A phenylalanine flanked by lysine and arginine side chains marked the helical site on the target, the HTH-type transcriptional regulator CueR from Thorsellia. The binder was a nanobody, numbered here sequentially along its chain rather than by an antibody scheme. All structures and effects came from computational prediction and comparison, not from measurement.

Target sequence: MKIGEIAKLVGLTPKSIRFYEATQLLDAPFRQKNGYRQYTQAHLQTLKLIKRARDVGFSLEECRTLISLWRSPCRKSEDVNKTILQKIELITQQINLLTEVKATLTKLSDQCPNNQQSTCPILSELLK

Starting nanobody: EVQLVESGGGLVQAGGSLRLSCVASGITISNNALAWYRQPPGNERDWVATILGDRTAYADSVKGRFTVSRDNAKNTLYLQMNSLEPEDTATYYCWDYDNDIWGQGTLVTVSS

A model of the two together, with the target as the first chain:
């Protein structure tokens, strides 16, 4: 598929895809004799991972680590295992934090009716 | 013919600075995705920095020390390298991703 097609499927701009290729975050696609890039299903899956990770705040280097792990999930070395465990711990801490924020917002939504003038219990608790 | 020619490499002491240049001929690079790569002795090429429009990105090993920039009037890509370390010793290459053209490289040697 061409760059315009894969860009639509992922929800990225062609400029972002070119940027990721130039940063070695995405493998360069095969180039036909006319110079056009030919993207594969593997490129599509990699770009979906990049977009999702970047949307939640992962750096480009963190994306590179995730892509490396995703391509070779069964490769085990002592250094790779330590790196994986460290990233899992960091992700776990972020999930716990986001879970706490989600719980607070859900509680606010449930306890602050949108059609009336009663005191919001969440605001009362925070003001204490 | 389209060419990229790097210059500005040389021998420098640790903590020193160098500015690499990559002059393009046969094309205009102003809208292209451009990158610096380096190849340490006996190793593969590693990504260093990328510029596309106003977007830049850097490898973690060079963040805060290296700056990539472009002068469209001179059709030239730059890499300003500050606080150089012996680990920065490599042949530095520029790459025009959109045209898939590499320069010939310029050697940077950082002595202790």
């Amino acid at each position: 598929m061409k760059i315009g097609e894969i860009a639509k499927l992922v929800g990225l701009t062609p400029k972002s895809i070119r940027f990721y290729e130039a940063t070695q975050l995405l493998d360069a696609p095969f180039r036909q004799k006319n110079g056009y890039r030919q993207y594969t299903q593997a490129h599509l899956q990699t770009l979906k991972l990049i977009k999702r990770a970047r949307d939640v705040g992962f750096s480009l280097e963190e994306c590179r680590t995730l892509i490396s792990l995703w391509r070779s999930p069964c490769r085990k070395s002592e250094d790779v295992n330590k790196t994986i465990l460290q990233k899992i711990e960091l992700i776990t801490q972020q999930i716990n934090l986001l879970t706490e924020v989600k719980a607070t917002l859900t509680k606010l939504s449930d306890q602050c009716p949108n059609n009336q003038q009663s005191t919001c219990p969440i605001l009362s608790e925070l003001l204490k | 013919e389209v060419q990229l020619v790097e210059s500005g490499g040389g021998l420098v002491q640790a903590g020193g600075s160098l500015r690499l240049s990559c002059v393009a001929s046969g094309i205009t690079i102003s809208n292209n995705a451009l990158a610096w790569y380096r190849q340490p002795p006996g190793n593969e090429r590693d990504w260093v920095a990328t510029i596309l429009g106003d977007r830049t990105a850097y490898a973690d090993s060079v963040k805060g020390r290296f700056t990539v920039s472009r002068d469209n009037a001179k059709n030239t890509l730059y890499l300003q390298m500050n606080s150089l370390e012996p680990e920065d010793t490599a042949t530095y290459y520029c790459w025009d991703y959109d045209n898939d053209i590499w320069g010939q490289g310029t050697l940077v040697t950082v002595s202790s």

In the starting model, the binder's CDR2 covered target Phe19 through Thr50, Leu52, Arg55 and Ala57. CDR3 faced target Arg18, Glu21, Arg31 and Arg37, while framework Tyr37 and Trp47 lay against target Gln24. Each variant was built on and compared with the reference, the best design up to that point. All replacements were in the binder.

G53D/D100E ranked about level with the starting design, which remained the reference. In CDR2, Asp53 formed a salt bridge with target Lys15, which glycine had only grazed. In CDR3, Glu100 preserved the aspartate's bridge to target Arg31. The added charge pair brought no evident gain.

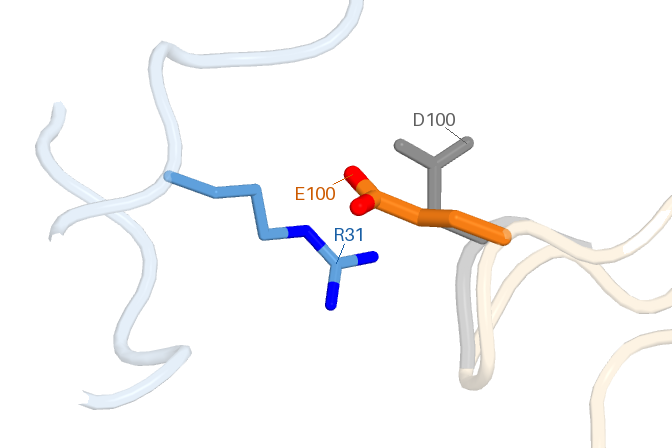
D100E beside target Arg31, with the old side chain gray, the new one orange and target residues blue. Dashes in these pictures mark polar contacts in a single prediction; the description keeps to bonds found in a majority of the models.

With N31D/Y97K, the modelled interface deteriorated, and no reliable pose emerged. The backbone of CDR1 Asn31 had hydrogen-bonded to target Arg18, while CDR3 Tyr97 had bonded to target Glu21 and Arg37. A lysine among the target's arginines may have been repelled.

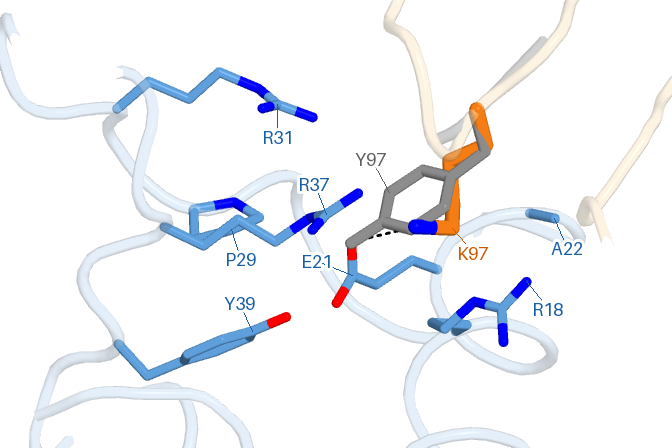
Y97K with target Arg18, Glu21, Arg31 and Arg37.

R55M/T56I ranked higher and became the reference. Met55 gave up the arginine's hydrogen bond to target Ser16 but lay against target Lys15 as well as Phe19. Ile56, like threonine, only brushed Phe19, and binder Tyr97 lost side-chain contact with target Arg18 and Arg37. Removing a positive charge near Lys15 plausibly helped, although neither replacement was tested alone.

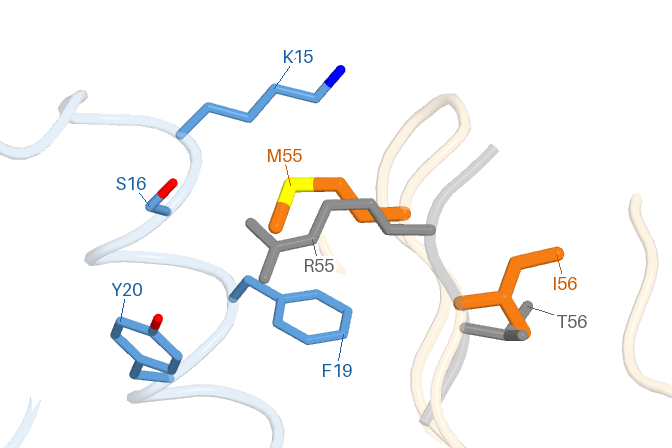
R55M/T56I with target Lys15, Ser16 and Phe19.

I56M/Y97W ranked lower. Position 56 stayed peripheral. Trp97 kept the hydrogen bond to target Glu21 and reached Arg18 and Arg37, but binder Asp98 lost its salt bridge to Arg37. The larger ring may have disturbed that neighboring pair.

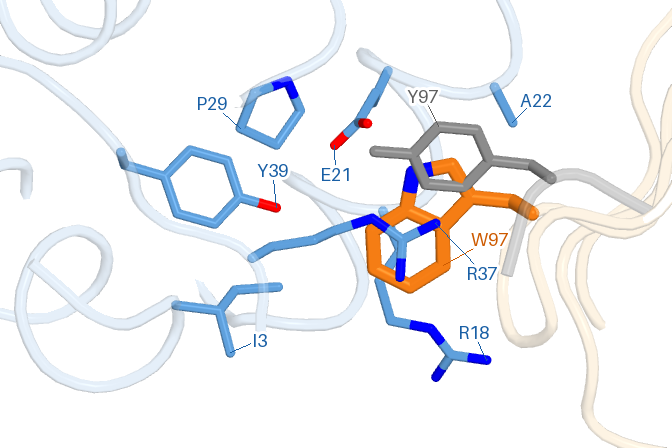
Y97W with target Arg18, Glu21, Ala22 and Arg37.

T50S/D98N caused a large deterioration, leaving the complex without a dependable model. Thr50 had contacted target Phe19 and Ala22 and hydrogen-bonded to Thr23; Asp98 had formed salt bridges with target Arg18 and Arg37. The variant removed a methyl group and a negative charge, and either loss could have mattered.

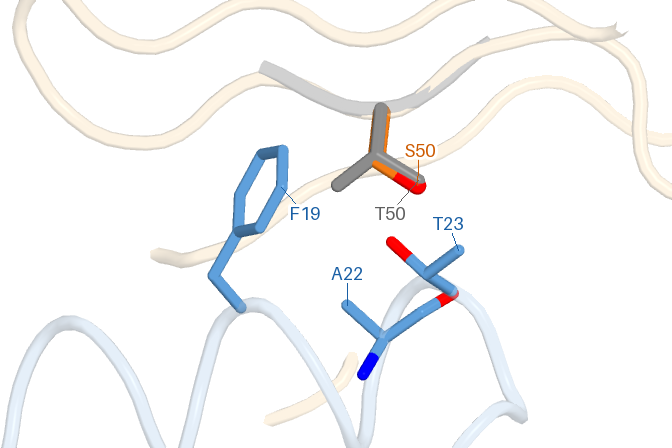
T50S laid onto the reference pose, with target Phe19, Ala22 and Thr23.

L52Y/G53N/Y97N ranked below the reference. Tyr52 retained leucine's contacts with target Lys15, Arg18 and Phe19 and added a hydrogen bond to Arg18. Asn53 remained marginal, and Asn97 bonded to target Glu21 and Arg37. However, the bond from binder Asn31 to Arg18 and the bridge from binder Asp98 to Arg37 disappeared, suggesting that the new bonds came at the expense of existing ones.

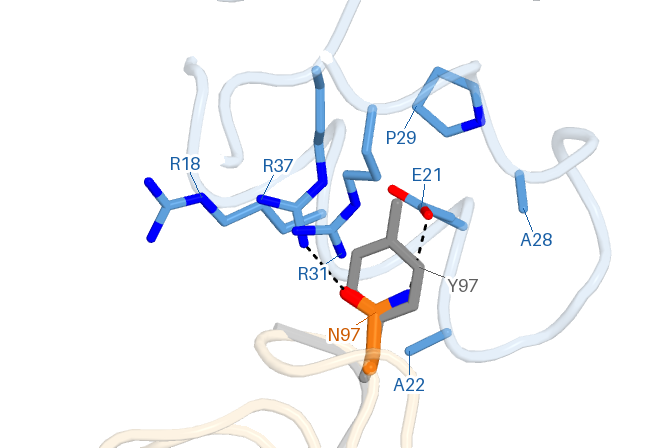
Y97N with target Glu21, Ala22, Arg31 and Arg37.

L52E/D100Y ranked far lower and could not be placed with confidence. Asp100 had no persistent target contact in this reference, so the change at Leu52 was the likelier cause. Despite the nearby positive charges, a carboxylate would be a poor substitute for leucine against the target's Phe19 ring.

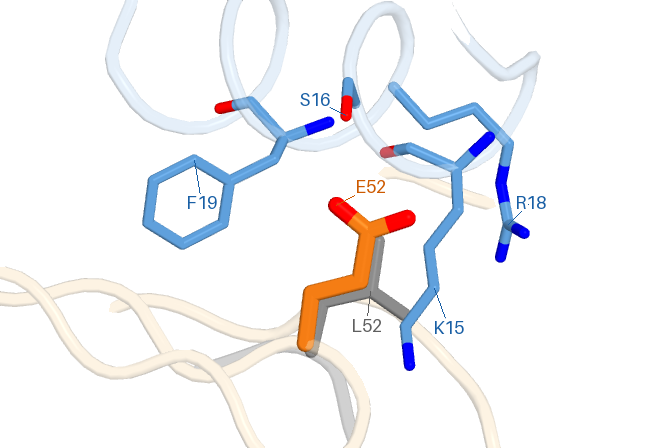
L52E laid onto the reference pose, with target Lys15, Arg18 and Phe19.

The modelled interface deteriorated sharply with T50A/L52F. Ala50 still touched target Phe19 but lost threonine's contacts with Ala22 and Thr23. Phe52 met the same residues as leucine. Binder Tyr97 regained a hydrogen bond to target Arg37, while binder Asn31 lost its bond to Arg18. An aromatic ring at 52 apparently could not compensate for trimming Thr50, and may itself have fitted poorly.

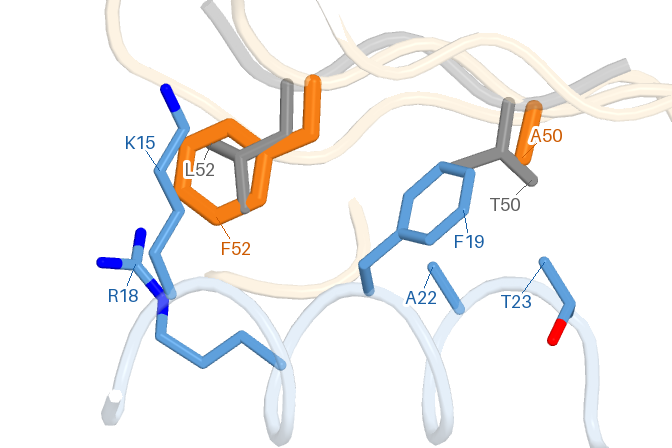
T50A/L52F with target Arg18, Phe19, Ala22 and Thr23.

L52V/Y97L/D98E also ranked lower. The shorter Val52 no longer reached target Arg18. Leu97 lay against target Arg18, Glu21 and Arg37 but could not supply tyrosine's hydrogen bond to Glu21. Glu98 maintained the salt bridges, so the losses at 52 and 97 offered the simpler explanation.

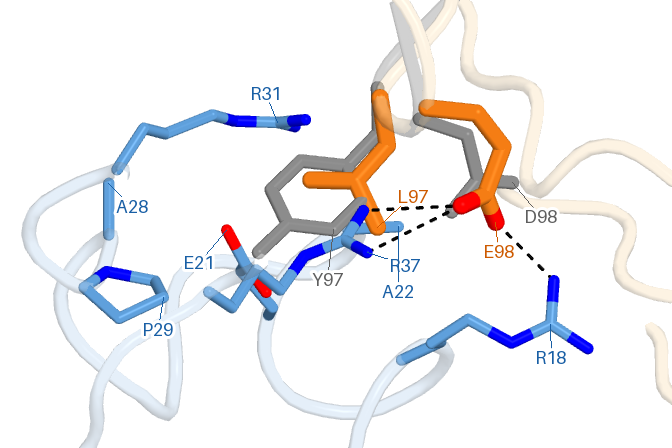
Y97L/D98E with target Arg18, Glu21, Arg31 and Arg37.

For D54F/N99S, the modelled interface deteriorated. In CDR2, Asp54 had lightly touched target Lys15, whereas Phe54 found no lasting partner. In CDR3, Ser99 gained only a glancing contact with target Arg31, and binder Tyr97 recovered contact with Arg37. These small shifts did not explain the result, though losing a negative charge near Lys15 may have contributed.

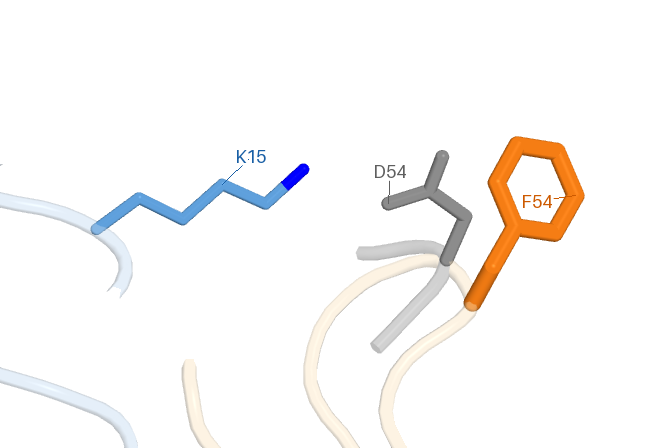
D54F beside target Lys15.

D54K/D98S ranked much lower, with no credible pose. It put a positive charge near target Lys15 and removed the carboxylate that had paired with target Arg18 and Arg37. Both changes were likely unfavorable against this basic surface.

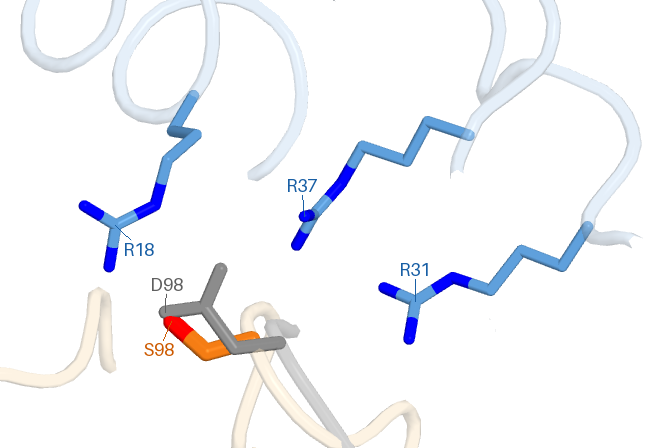
D98S laid onto the reference pose, with target Arg18, Arg31 and Arg37.

G53W/A57M produced a marked deterioration, and the binder's placement became uncertain. Gly53 had sat at the edge of target Lys15, and Ala57 directly against Phe19. The much larger side chains may have crowded CDR2 away from the helix.

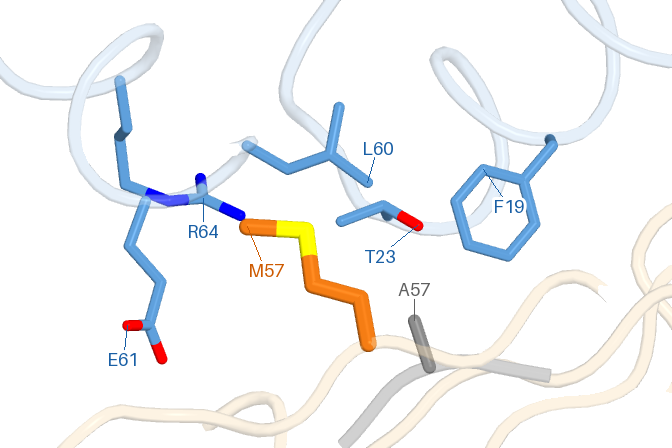
A57M with target Phe19, Thr23 and Leu60.

N31D/Y97H left the ranking essentially unchanged, and the reference was retained. Asp31 kept the bond to target Arg18, as expected of a backbone interaction. His97 preserved tyrosine's hydrogen bond to target Glu21 and also touched Arg18. The tolerance of Asp31 here pointed to lysine as the difficulty in N31D/Y97K.

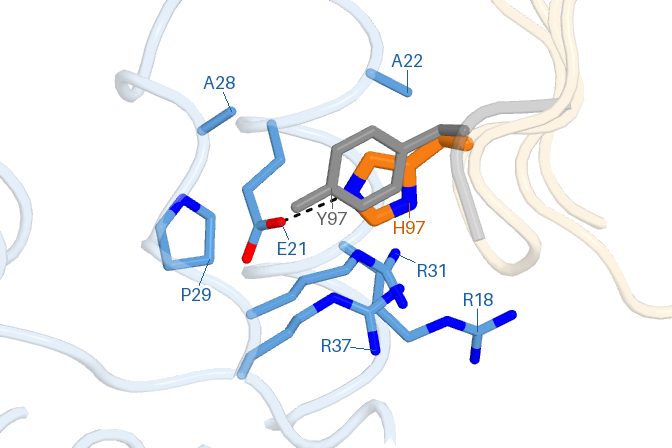
Y97H with target Arg18, Glu21, Ala22 and Arg31.

G53P/A57I fell far below the reference and yielded no trustworthy pose. Proline would restrict the CDR2 backbone near target Lys15, and branched isoleucine would need more room against Phe19 than alanine. Again, the effects at 53 and 57 could not be separated.

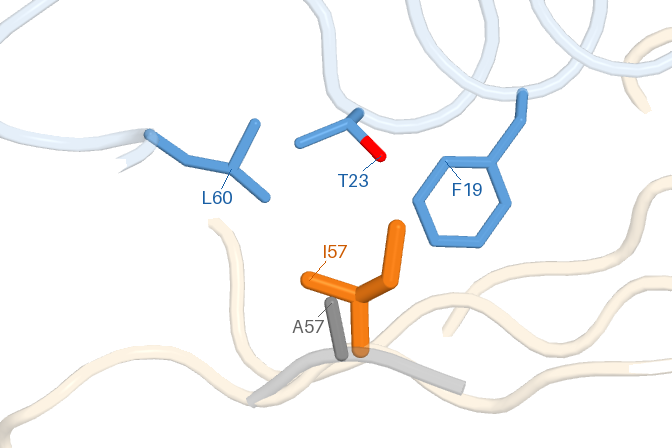
A57I laid onto the reference pose, with target Phe19, Thr23 and Leu60.

With G53D/Y97N/D100E, the modelled interface improved, and this variant became the reference. Asp53 formed a salt bridge with target Lys15, and Glu100 restored the bridge to target Arg31 that Asp100 no longer made. Asn97 kept tyrosine's contacts with target Glu21, Ala22 and Arg31 using a smaller side chain. G53D/D100E had been neutral in the starting design, so the gain may have depended on Asn97 or on the intervening R55M/T56I.

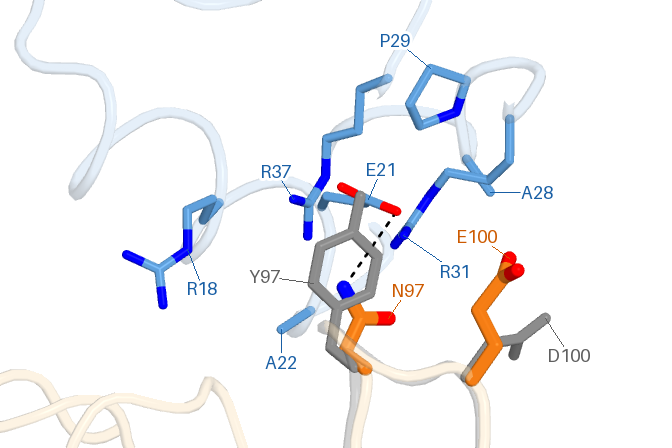
Y97N/D100E with target Glu21, Ala22 and Arg31.

N31S/L52A ranked lower. Ser31 lost the backbone bond to target Arg18, and Ala52 touched Phe19 but no longer Lys15 or Arg18. Binder Ala33, Tyr37 and Met55 gained contacts, while binder Trp47 lost target Gln24 and Asn97 lost its backbone bond to Arg31. The binder appeared to shift, perhaps into the space leucine had filled.

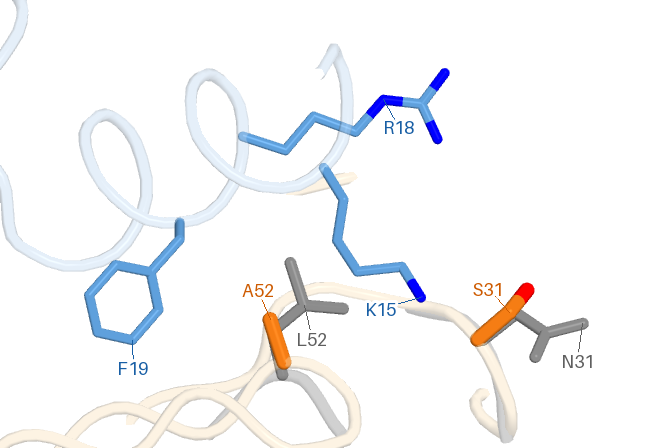
N31S/L52A with target Lys15, Arg18 and Phe19.

N32D/E100L improved the modelled interface and was carried forward. In CDR1, Asp32 only skimmed target Arg18, as asparagine had. Leu100 rested against target Arg31 without the former salt bridge, and binder Trp47 gained a hydrogen bond to the backbone of target Ala22. Nonpolar contact with the arginine's chain or longer-range attraction from Asp32 may have contributed.

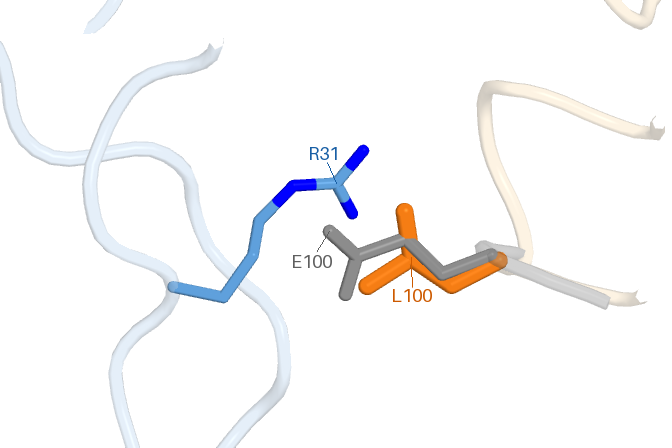
E100L beside target Arg31.

L52Q/D98Y ranked far lower, and its pose was unresolved. It placed a polar amide where leucine had covered target Phe19 and removed the charge paired with target Arg18 and Arg37. The result resembled earlier losses involving either position.

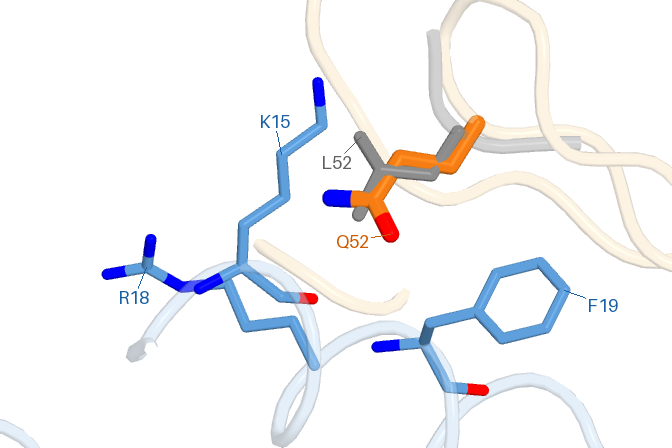
L52Q laid onto the reference pose, with target Lys15, Arg18 and Phe19.

The best design overall combined N32D/G53D/R55M/T56I/Y97N/D100L. It ranked far higher than the starting nanobody and had a confidently predicted interface.

Final sequence: EVQLVESGGGLVQAGGSLRLSCVASGITISNDALAWYRQPPGNERDWVATILDDMIAYADSVKGRFTVSRDNAKNTLYLQMNSLEPEDTATYYCWDNDNLIWGQGTLVTVSS

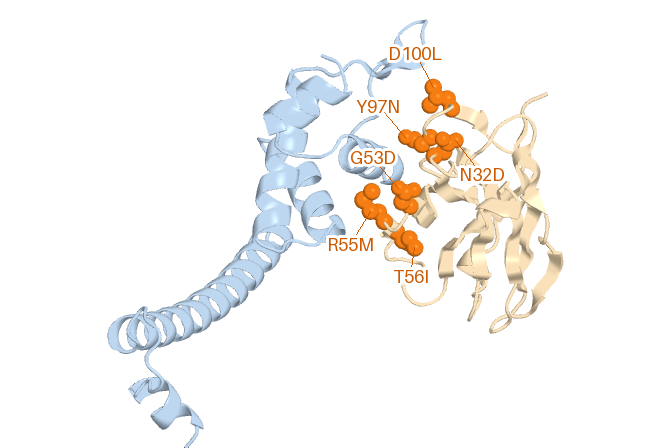
The final complex, with the target pale blue, the binder pale orange and side chains that differ from the start as orange spheres.

The predictions favored a close-fitting, largely nonpolar CDR2 surface over target Phe19: threonine at 50, leucine at 52, methionine at 55 and alanine at 57, with framework Tyr37 and Trp47 alongside at target Gln24. Around this patch, they favored acidic binder residues, chiefly Asp98 against target Arg18 and Arg37, with Asp53 accommodated beside Lys15. Position 97 suited a hydrogen-bonding partner for target Glu21, such as asparagine, histidine or tyrosine, while position 100 needed no charge to sit against Arg31. Because replacements were always combined, these assignments remained inferences. The modelled results argued against neutralizing Asp98, replacing Leu52, trimming Thr50, enlarging Ala57, putting tryptophan or leucine at 97, or adding lysine near the target's basic residues.